# Tracing side-chain swaps in a minibinder against a nitrogen fixation protein

The target was a nitrogen fixation protein from Pseudomonadota.

Target sequence: MKIGVTSQNLRTITGHASKARSFLMYEWTAEQAVQSVEPLELSMEMSIHAWDKRGDHPLLALDYLITGPCGKSFINQMKQYGVRVRTTDETDPLLAVQQLVAAVVPWAANPVRGA

Starting binder sequence: NNSPLVKKYLKAYEENPEETMEELNKQLKAAMGREKFKKFMAKFVQAATKMSPEERKQAVKEAVQLLERARAAQ

Backbone model:
Amino acid sequence: MKIGVTSQNLRTITGHASKARSFLMYEWTAEQAVQSVEPLELSMEMSIHAWDKRGDHPLLALDYLITGPCGKSFINQMKQYGVRVRTTDETDPLLAVQQLVAAVVPWAANPVRGA
Amino acid sequence: NNSPLVKKYLKAYEENPEETMEELNKQLKAAMGREKFKKFMAKFVQAATKMSPEERKQAVKEAVQLLERARAAQ
């Protein structure tokens, strides 16, 4: 499971996700839980706002995008690409990712029926 | 043996796990304060990588009991 966090300063969660170019990146696995991975830096023309919507886009590899306040049109746009946007008032990226994981990740890594 | 709050959250968890956990996290953060909530979340997420569905229900129960204790301490 791949999770991005809008962070224009690479330290805190920021808003304006459609114009943002910098994202903290996390992966969740059953074996390693939440791991920080290489941040994503977009060129100016590759922000979602500027993107010509042709070809691949790095943000479309995400399962979730955590961001400060953003418009519903952006949320709906990303949903069409299979990216679930979650807005938050949290400022700490790792804490927001952990809250998301606790809420959405199925902890069924161990077999339910096998019990 | 479960308190009314525990019963409410466990029923909600079975019906809609994601919304229930989002609400529980919000209430825990408000009741415990930011620093205690950060420590709880780090431990919870780390432990939860190895939980069965039944262990997850038990962890939800324990989180609700923690919420009850945190509210009582205010």

Every structure and outcome described here was predicted by computation, not measured.

## 1. p.Lys38Glu and p.Val45Ala

Both swaps lay in binder helix 3. Lys38 formed a salt bridge with target Asp92 and touched Leu95, while binder Val45 rested against target Gln98 and Val101.

With these swaps, the predicted association seemed to deteriorate, so the starting design remained the current lead. No reliable binding arrangement emerged. Charge repulsion and lost packing were both plausible causes.

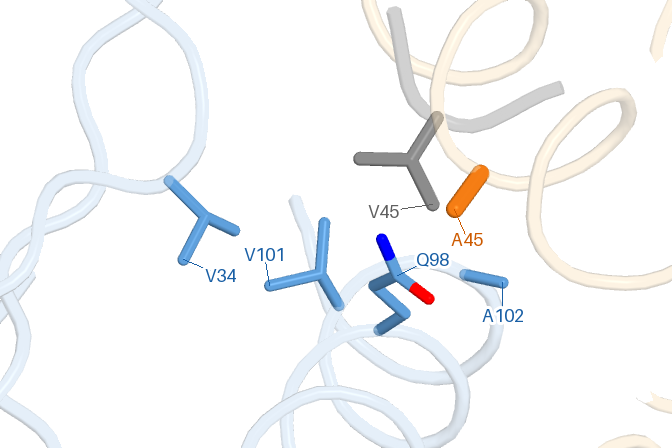
Binder p.Val45Ala near target Gln98 and Val101, with the old side chain gray, the new one orange and target residues blue. Only one of the repeated predictions is pictured each time, with dashes for its possible hydrogen bonds; the description keeps to bonds found in a majority of the models.

## 2. p.Glu19Ala and p.Asn25Leu

In binder helix 2, Glu19 had no lasting target contact, and Asn25 hydrogen-bonded to the backbone of target Gln99.

This variant was expected to bind more avidly than the current lead, and replaced it. Ala19 stayed clear of the target, while Leu25 packed against Gln99. Nonpolar packing may have been worth more than a hydrogen bond that competed with water, although neither swap was tested alone.

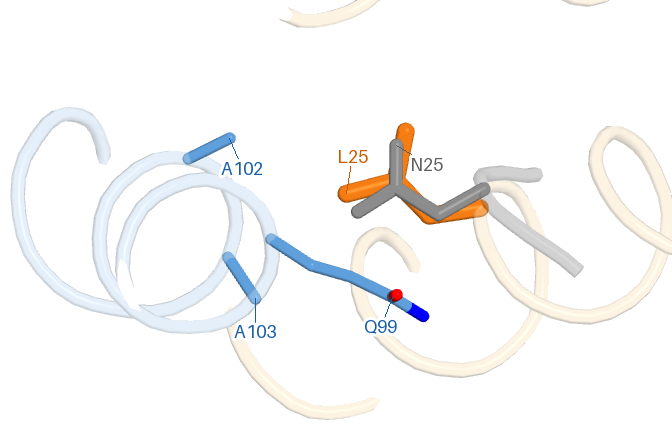
Binder p.Asn25Leu near target Gln99, Ala102 and Ala103.

## 3. p.Met41Tyr

Met41, in binder helix 3, nestled among target Leu95, Gln98 and Gln99.

Predicted binding after this swap was far worse than that of the current lead. The binder could not be placed with confidence, suggesting that a rigid aromatic ring did not fit where flexible methionine had.

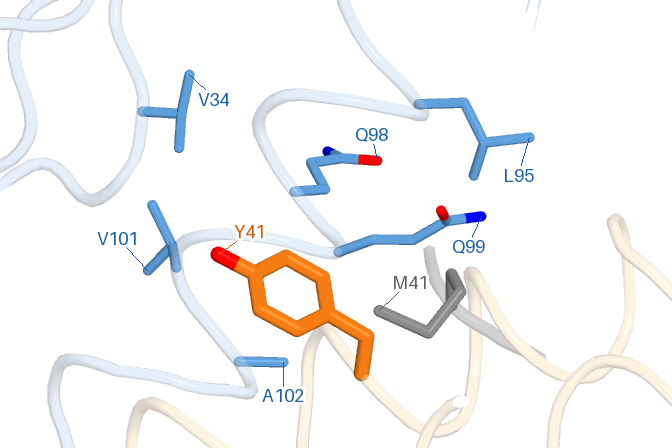
Binder p.Met41Tyr near target Leu95, Gln98 and Gln99.

## 4. p.Glu18Arg and p.Lys29Arg

In helix 2 of the current lead, Glu18 touched target Val104, and Lys29 formed a salt bridge with target Glu90.

Our calculations indicated that these swaps strongly disfavored complex formation. There was no dependable structure to inspect. Arg18 may have been repelled by target Arg86, which had paired with Glu18 in the starting design, but the bulkier Arg29 could also have contributed.

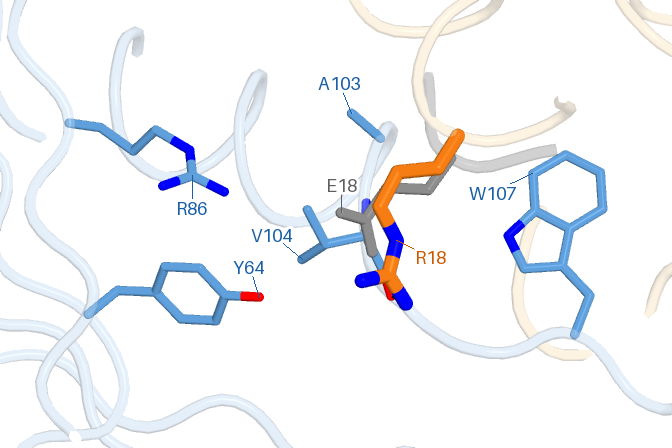
Binder p.Glu18Arg near target Arg86, Ala103 and Val104.

## 5. p.Glu18Ser and p.Leu25Ala

This variant shortened two side chains in binder helix 2: Glu18, which touched target Val104, and Leu25, which lay against target Gln99.

For this pair, the computed binding verdict was unfavorable. Ser18 hydrogen-bonded to the backbone of target Ala103, but Ala25 hardly reached Gln99. The new bond apparently did not make up for the packing and negative charge that were removed.

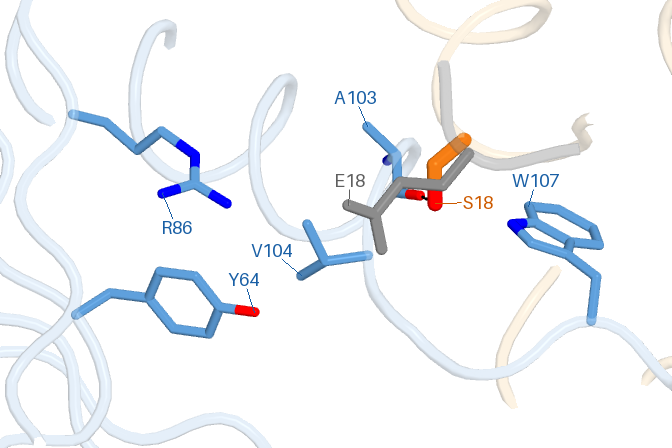
Binder p.Glu18Ser near target Arg86, Ala103 and Val104.

## 6. p.Leu25Phe and p.Arg34Lys

Binder Leu25 rested on target Gln99. Arg34, in binder helix 3, paired with target Glu90 and hydrogen-bonded to Thr91.

The prediction marked this variant as affinity-lowering. Phe25 reached target Gln99 and Ala102, while Lys34 kept the salt bridge but lost the hydrogen bond. Binder Glu22 also lost contact with target Ala103. The larger ring may have disturbed the seating of helix 2, though its effect could not be separated from the lysine's.

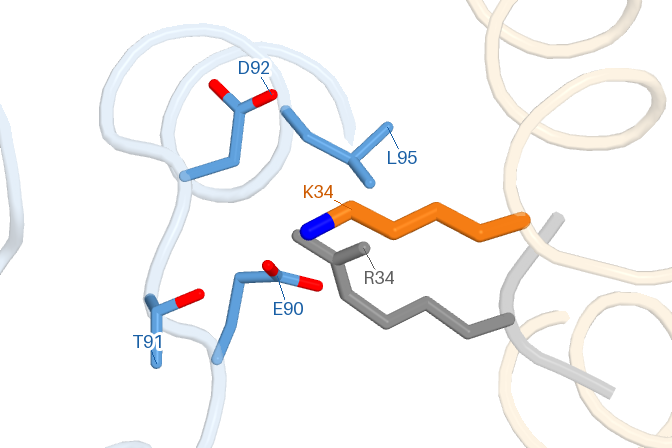
Binder p.Arg34Lys near target Glu90 and Thr91.

## 7. p.Met21Glu and p.Phe44Val

Met21, in binder helix 2, lay against target Ala103 and Trp107. Phe44, in binder helix 3, covered target Ala102.

With these swaps, the modelled association seemed to deteriorate sharply, and no trustworthy placement was found. Adding a charge to this nonpolar patch while shrinking another side chain there probably undermined its hydrophobic packing.

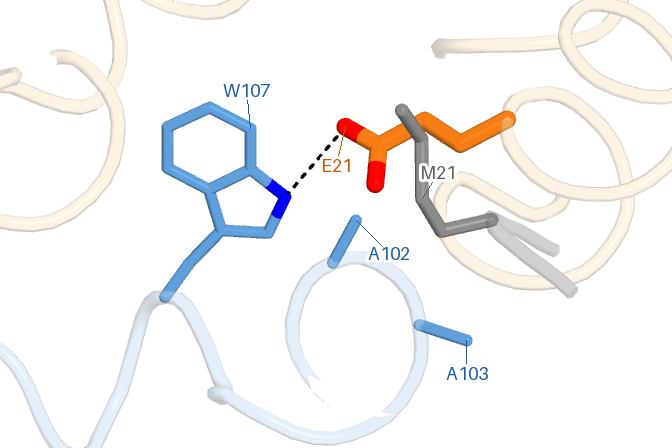
Binder p.Met21Glu near target Ala102, Ala103 and Trp107.

## 8. p.Glu18Lys

This single swap reversed the charge of binder Glu18, which touched target Val104.

The variant was expected to bind less avidly than the current lead. Lys18 still touched Val104, so lost packing did not explain the result. An acidic side chain probably suited the neighborhood of target Arg86 better, consistent with the arginine and serine variants.

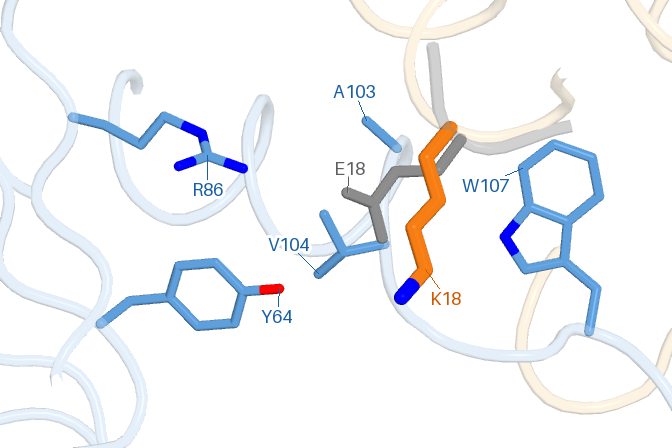
Binder p.Glu18Lys near target Arg86 and Val104.

## 9. p.Tyr13Phe

Tyr13, in binder helix 1, only grazed target Trp107.

Predicted binding after removal of its hydroxyl was on par with that of the current lead, which stayed in place. Phe13 packed more fully against Trp107, but the added contact brought no evident advantage.

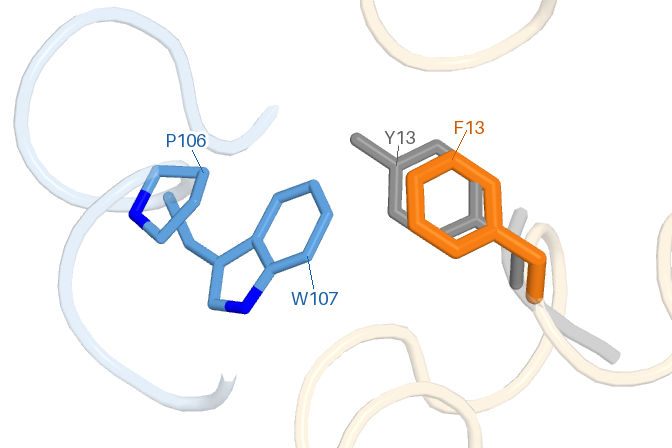
Binder p.Tyr13Phe near target Pro106 and Trp107.

## 10. p.Phe44Asn and p.Arg56Lys

Binder Phe44 covered target Ala102, and Arg56, in binder helix 4, leaned on target Trp107.

Our calculations indicated that this pair disfavored complex formation. Asn44 made no persistent contact, whereas Lys56 kept Trp107 and hydrogen-bonded to the backbone of target Val105. Losing the aromatic cover seemed the likelier cause, although it was not isolated.

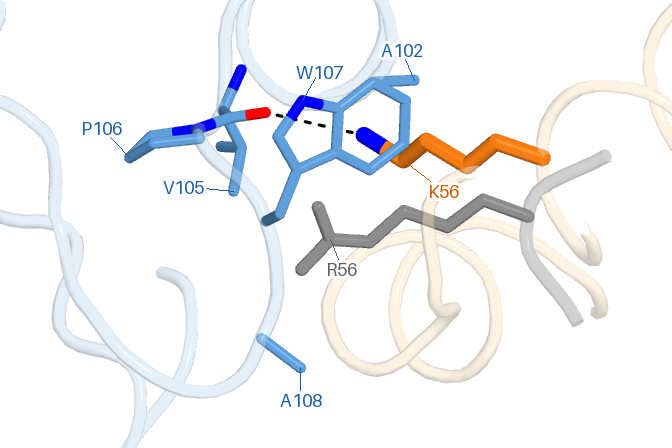
Binder p.Arg56Lys near target Val105, Pro106 and Trp107.

## 11. p.Arg56Ala

Here binder Arg56, which leaned on target Trp107, had its side chain cut to a methyl group.

The computed binding verdict was favorable, and this variant became the current lead. Ala56 had no stable target contact, but a backbone hydrogen bond appeared between binder Met51 and target Asn110. Removing a long, charged side chain may have let this stretch of the target settle more comfortably.

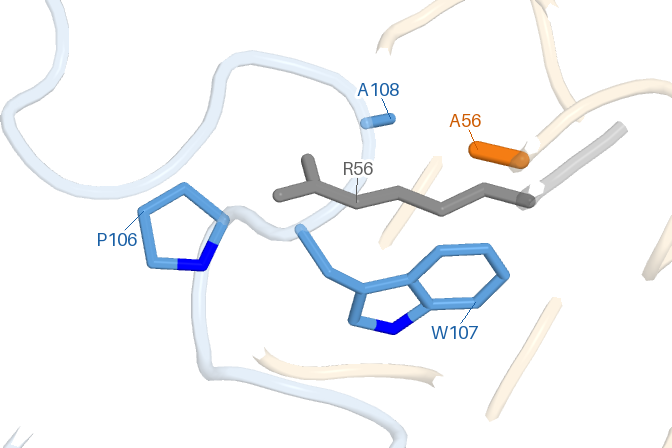
Binder p.Arg56Ala near target Pro106, Trp107 and Ala108.

## 12. p.Glu55Gln

Glu55, in binder helix 4, made no sustained contact with the target.

Its neutral replacement was annotated as affinity-preserving in the prediction and was not kept. Gln55 likewise found no partner. Binder Tyr13 lost its packing with target Trp107, and binder Met51 its bond to target Asn110, suggesting that neither contact was essential.

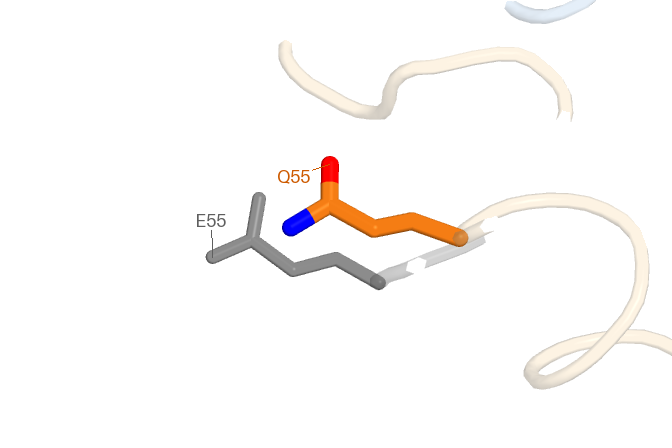
Binder p.Glu55Gln, with no target residue near enough to be drawn.

## 13. p.Ala48Val

Ala48, in helix 3 of the current lead, did not consistently reach the target.

With valine there, the predicted association seemed to improve, and the swap was carried forward. Val48 met target Ala102 and Pro106, and binder Thr49 gained contact with target Val101, although the Met51 hydrogen bond disappeared. The small branched side chain probably filled a nonpolar gap.

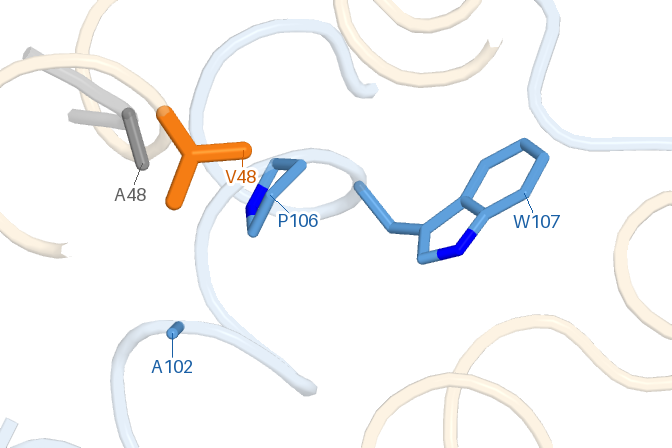
Binder p.Ala48Val near target Ala102, Pro106 and Trp107.

## 14. p.Lys38Glu and p.Phe44Lys

Binder Lys38 paired with target Asp92 and touched Leu95, while binder Phe44 covered target Ala102.

This variant was expected to bind less avidly than the current lead. Glu38 kept Leu95 but brought a negative charge beside Asp92, and Lys44 scarcely reached Ala102. Elsewhere, binder Leu25 and Val48 gained contacts while Arg34, Val45 and Thr49 lost some. Repulsion and poorer hydrophobic cover could both have contributed.

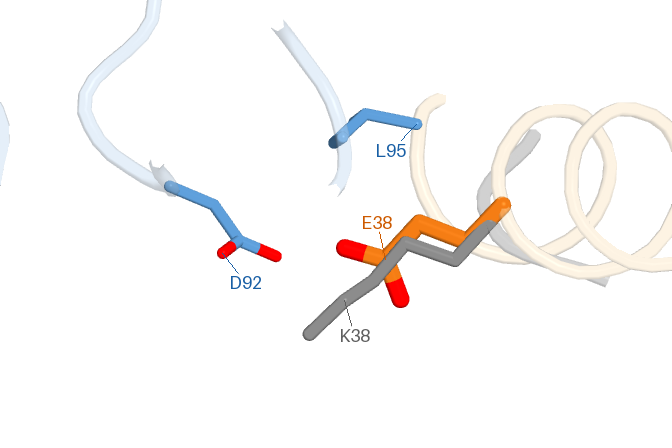
Binder p.Lys38Glu near target Asp92 and Leu95.

## 15. p.Phe37Arg and p.Val48Leu

In binder helix 3, Phe37 lay against target Leu95 and Gln99, and Val48 against target Ala102 and Pro106.

Modelled binding after these swaps was far worse than that of the current lead, and the binder shifted on the target. Arg37 kept Leu95 and paired with target Glu90, which lost its salt bridge to binder Lys29. Leu48 merely brushed target Val101, Ala102 and Trp107. Competition for Glu90, an oversized leucine, or both may have displaced the helix.

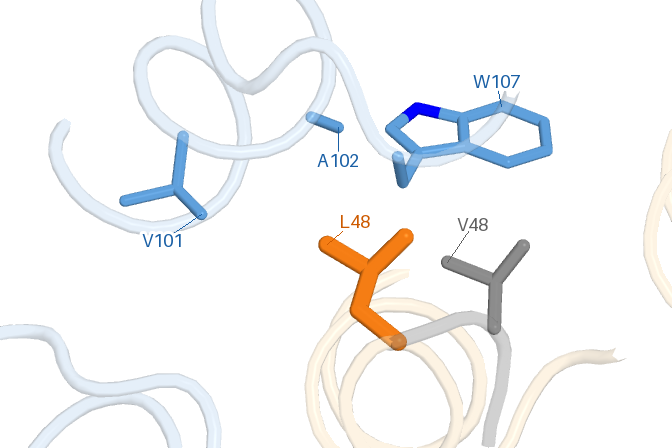
Binder p.Val48Leu near target Val101, Ala102 and Trp107, with the old binder laid onto the new pose.

## 16. p.Arg34Asn and p.Val45Thr

Binder Arg34 engaged target Glu90 and Thr91, and binder Val45 touched target Gln98, Val101 and Ala102.

Our calculations indicated that this pair was about neutral toward complex formation, so it was not adopted. Asn34 only skimmed target Glu90 and Leu95. Thr45, similar in shape to valine, retained Gln98 and Val101 and hydrogen-bonded to the Gln98 backbone. Either the arginine's contacts mattered little or the threonine compensated for them.

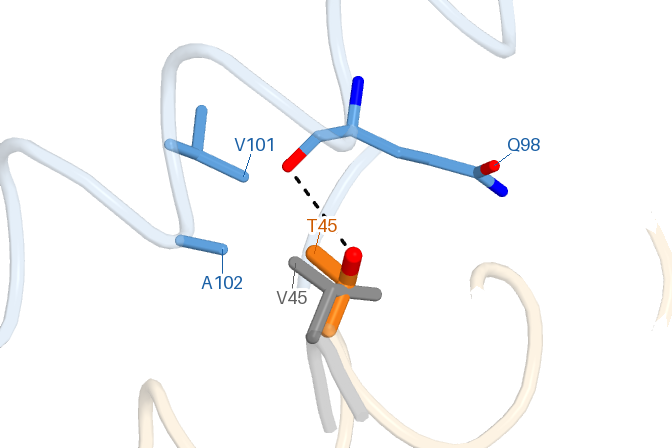
Binder p.Val45Thr near target Gln98, Val101 and Ala102.

## 17. p.Glu22Thr and p.Phe37Tyr

Glu22, in binder helix 2, formed a salt bridge with target Arg86. Binder Phe37 lay against target Leu95 and Gln99.

For these swaps, the predicted binding verdict was favorable, and both entered the current lead. Thr22 gave up the salt bridge and just grazed target Ala103. Tyr37 preserved the ring's packing and added a hydrogen bond to Gln99, a plausible but unisolated source of the gain. Binder Tyr13 also bonded to target Trp107 and binder Ala56 met target Pro106, while binder Arg34 lost its bond to target Thr91.

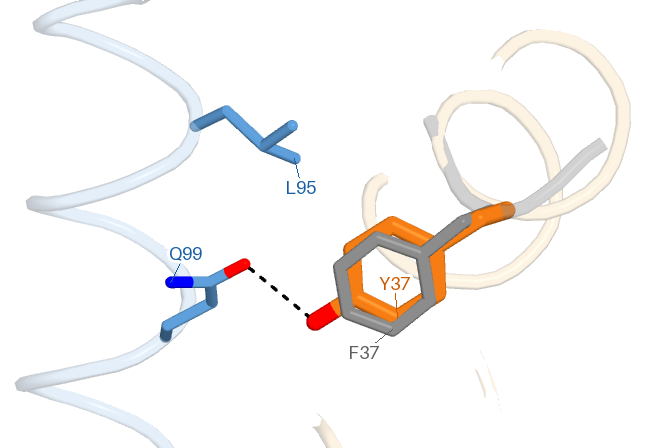
Binder p.Phe37Tyr near target Leu95 and Gln99.

## 18. p.Tyr13Phe

Binder Tyr13 now both packed against target Trp107 and hydrogen-bonded to it, giving this repeated swap a different setting.

The prediction classed the variant as affinity-preserving, and tyrosine stayed. Phe13 kept the packing without the bond, with small contact changes at binder Val48 and Ala56. The hydroxyl again appeared dispensable.

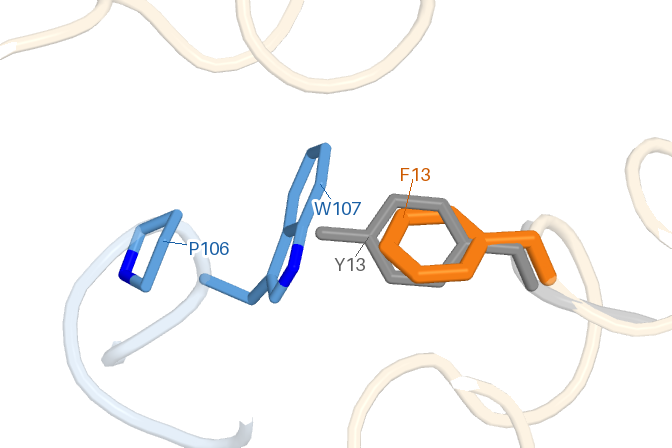
Binder p.Tyr13Phe beside target Pro106 and Trp107.

## The final design and what the target wanted

The best design overall was variant 17, which carried p.Glu19Ala, p.Glu22Thr, p.Asn25Leu, p.Phe37Tyr, p.Ala48Val and p.Arg56Ala. Its interface was confidently modelled, and its predicted binding was far better than that of the starting design.

Final binder sequence: NNSPLVKKYLKAYEENPEATMTELLKQLKAAMGREKYKKFMAKFVQAVTKMSPEEAKQAVKEAVQLLERARAAQ

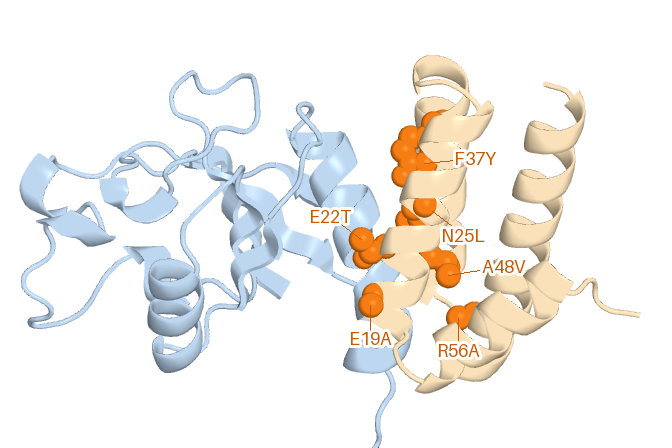
The whole final complex, with the target pale blue, the binder pale orange and side chains that differ from the start as orange spheres.

The predictions favored closely fitted, largely nonpolar side chains along the target helix from Leu95 to Trp107. On the binder, that meant methionine at 21 and 41, leucine at 25, phenylalanine at 44, valine at 48, and a tyrosine at 37 that both packed and hydrogen-bonded. Position 45 accepted valine or threonine, position 13 took either aromatic ring tried, and position 56 did better with alanine than arginine.

Around that core, the predictions favored complementary charges: binder Glu18 near target Arg86, Lys29 near target Glu90, and Lys38 near target Asp92. The salt bridges from binder positions 22 and 34 appeared more expendable.

The clearest things to avoid were tyrosine at binder position 41 and lysine at 18. Paired swaps also argued, less directly, against acids at 21 or 38, smaller or polar residues at 44, alanine or phenylalanine at 25, and arginine at 37 combined with leucine at 48.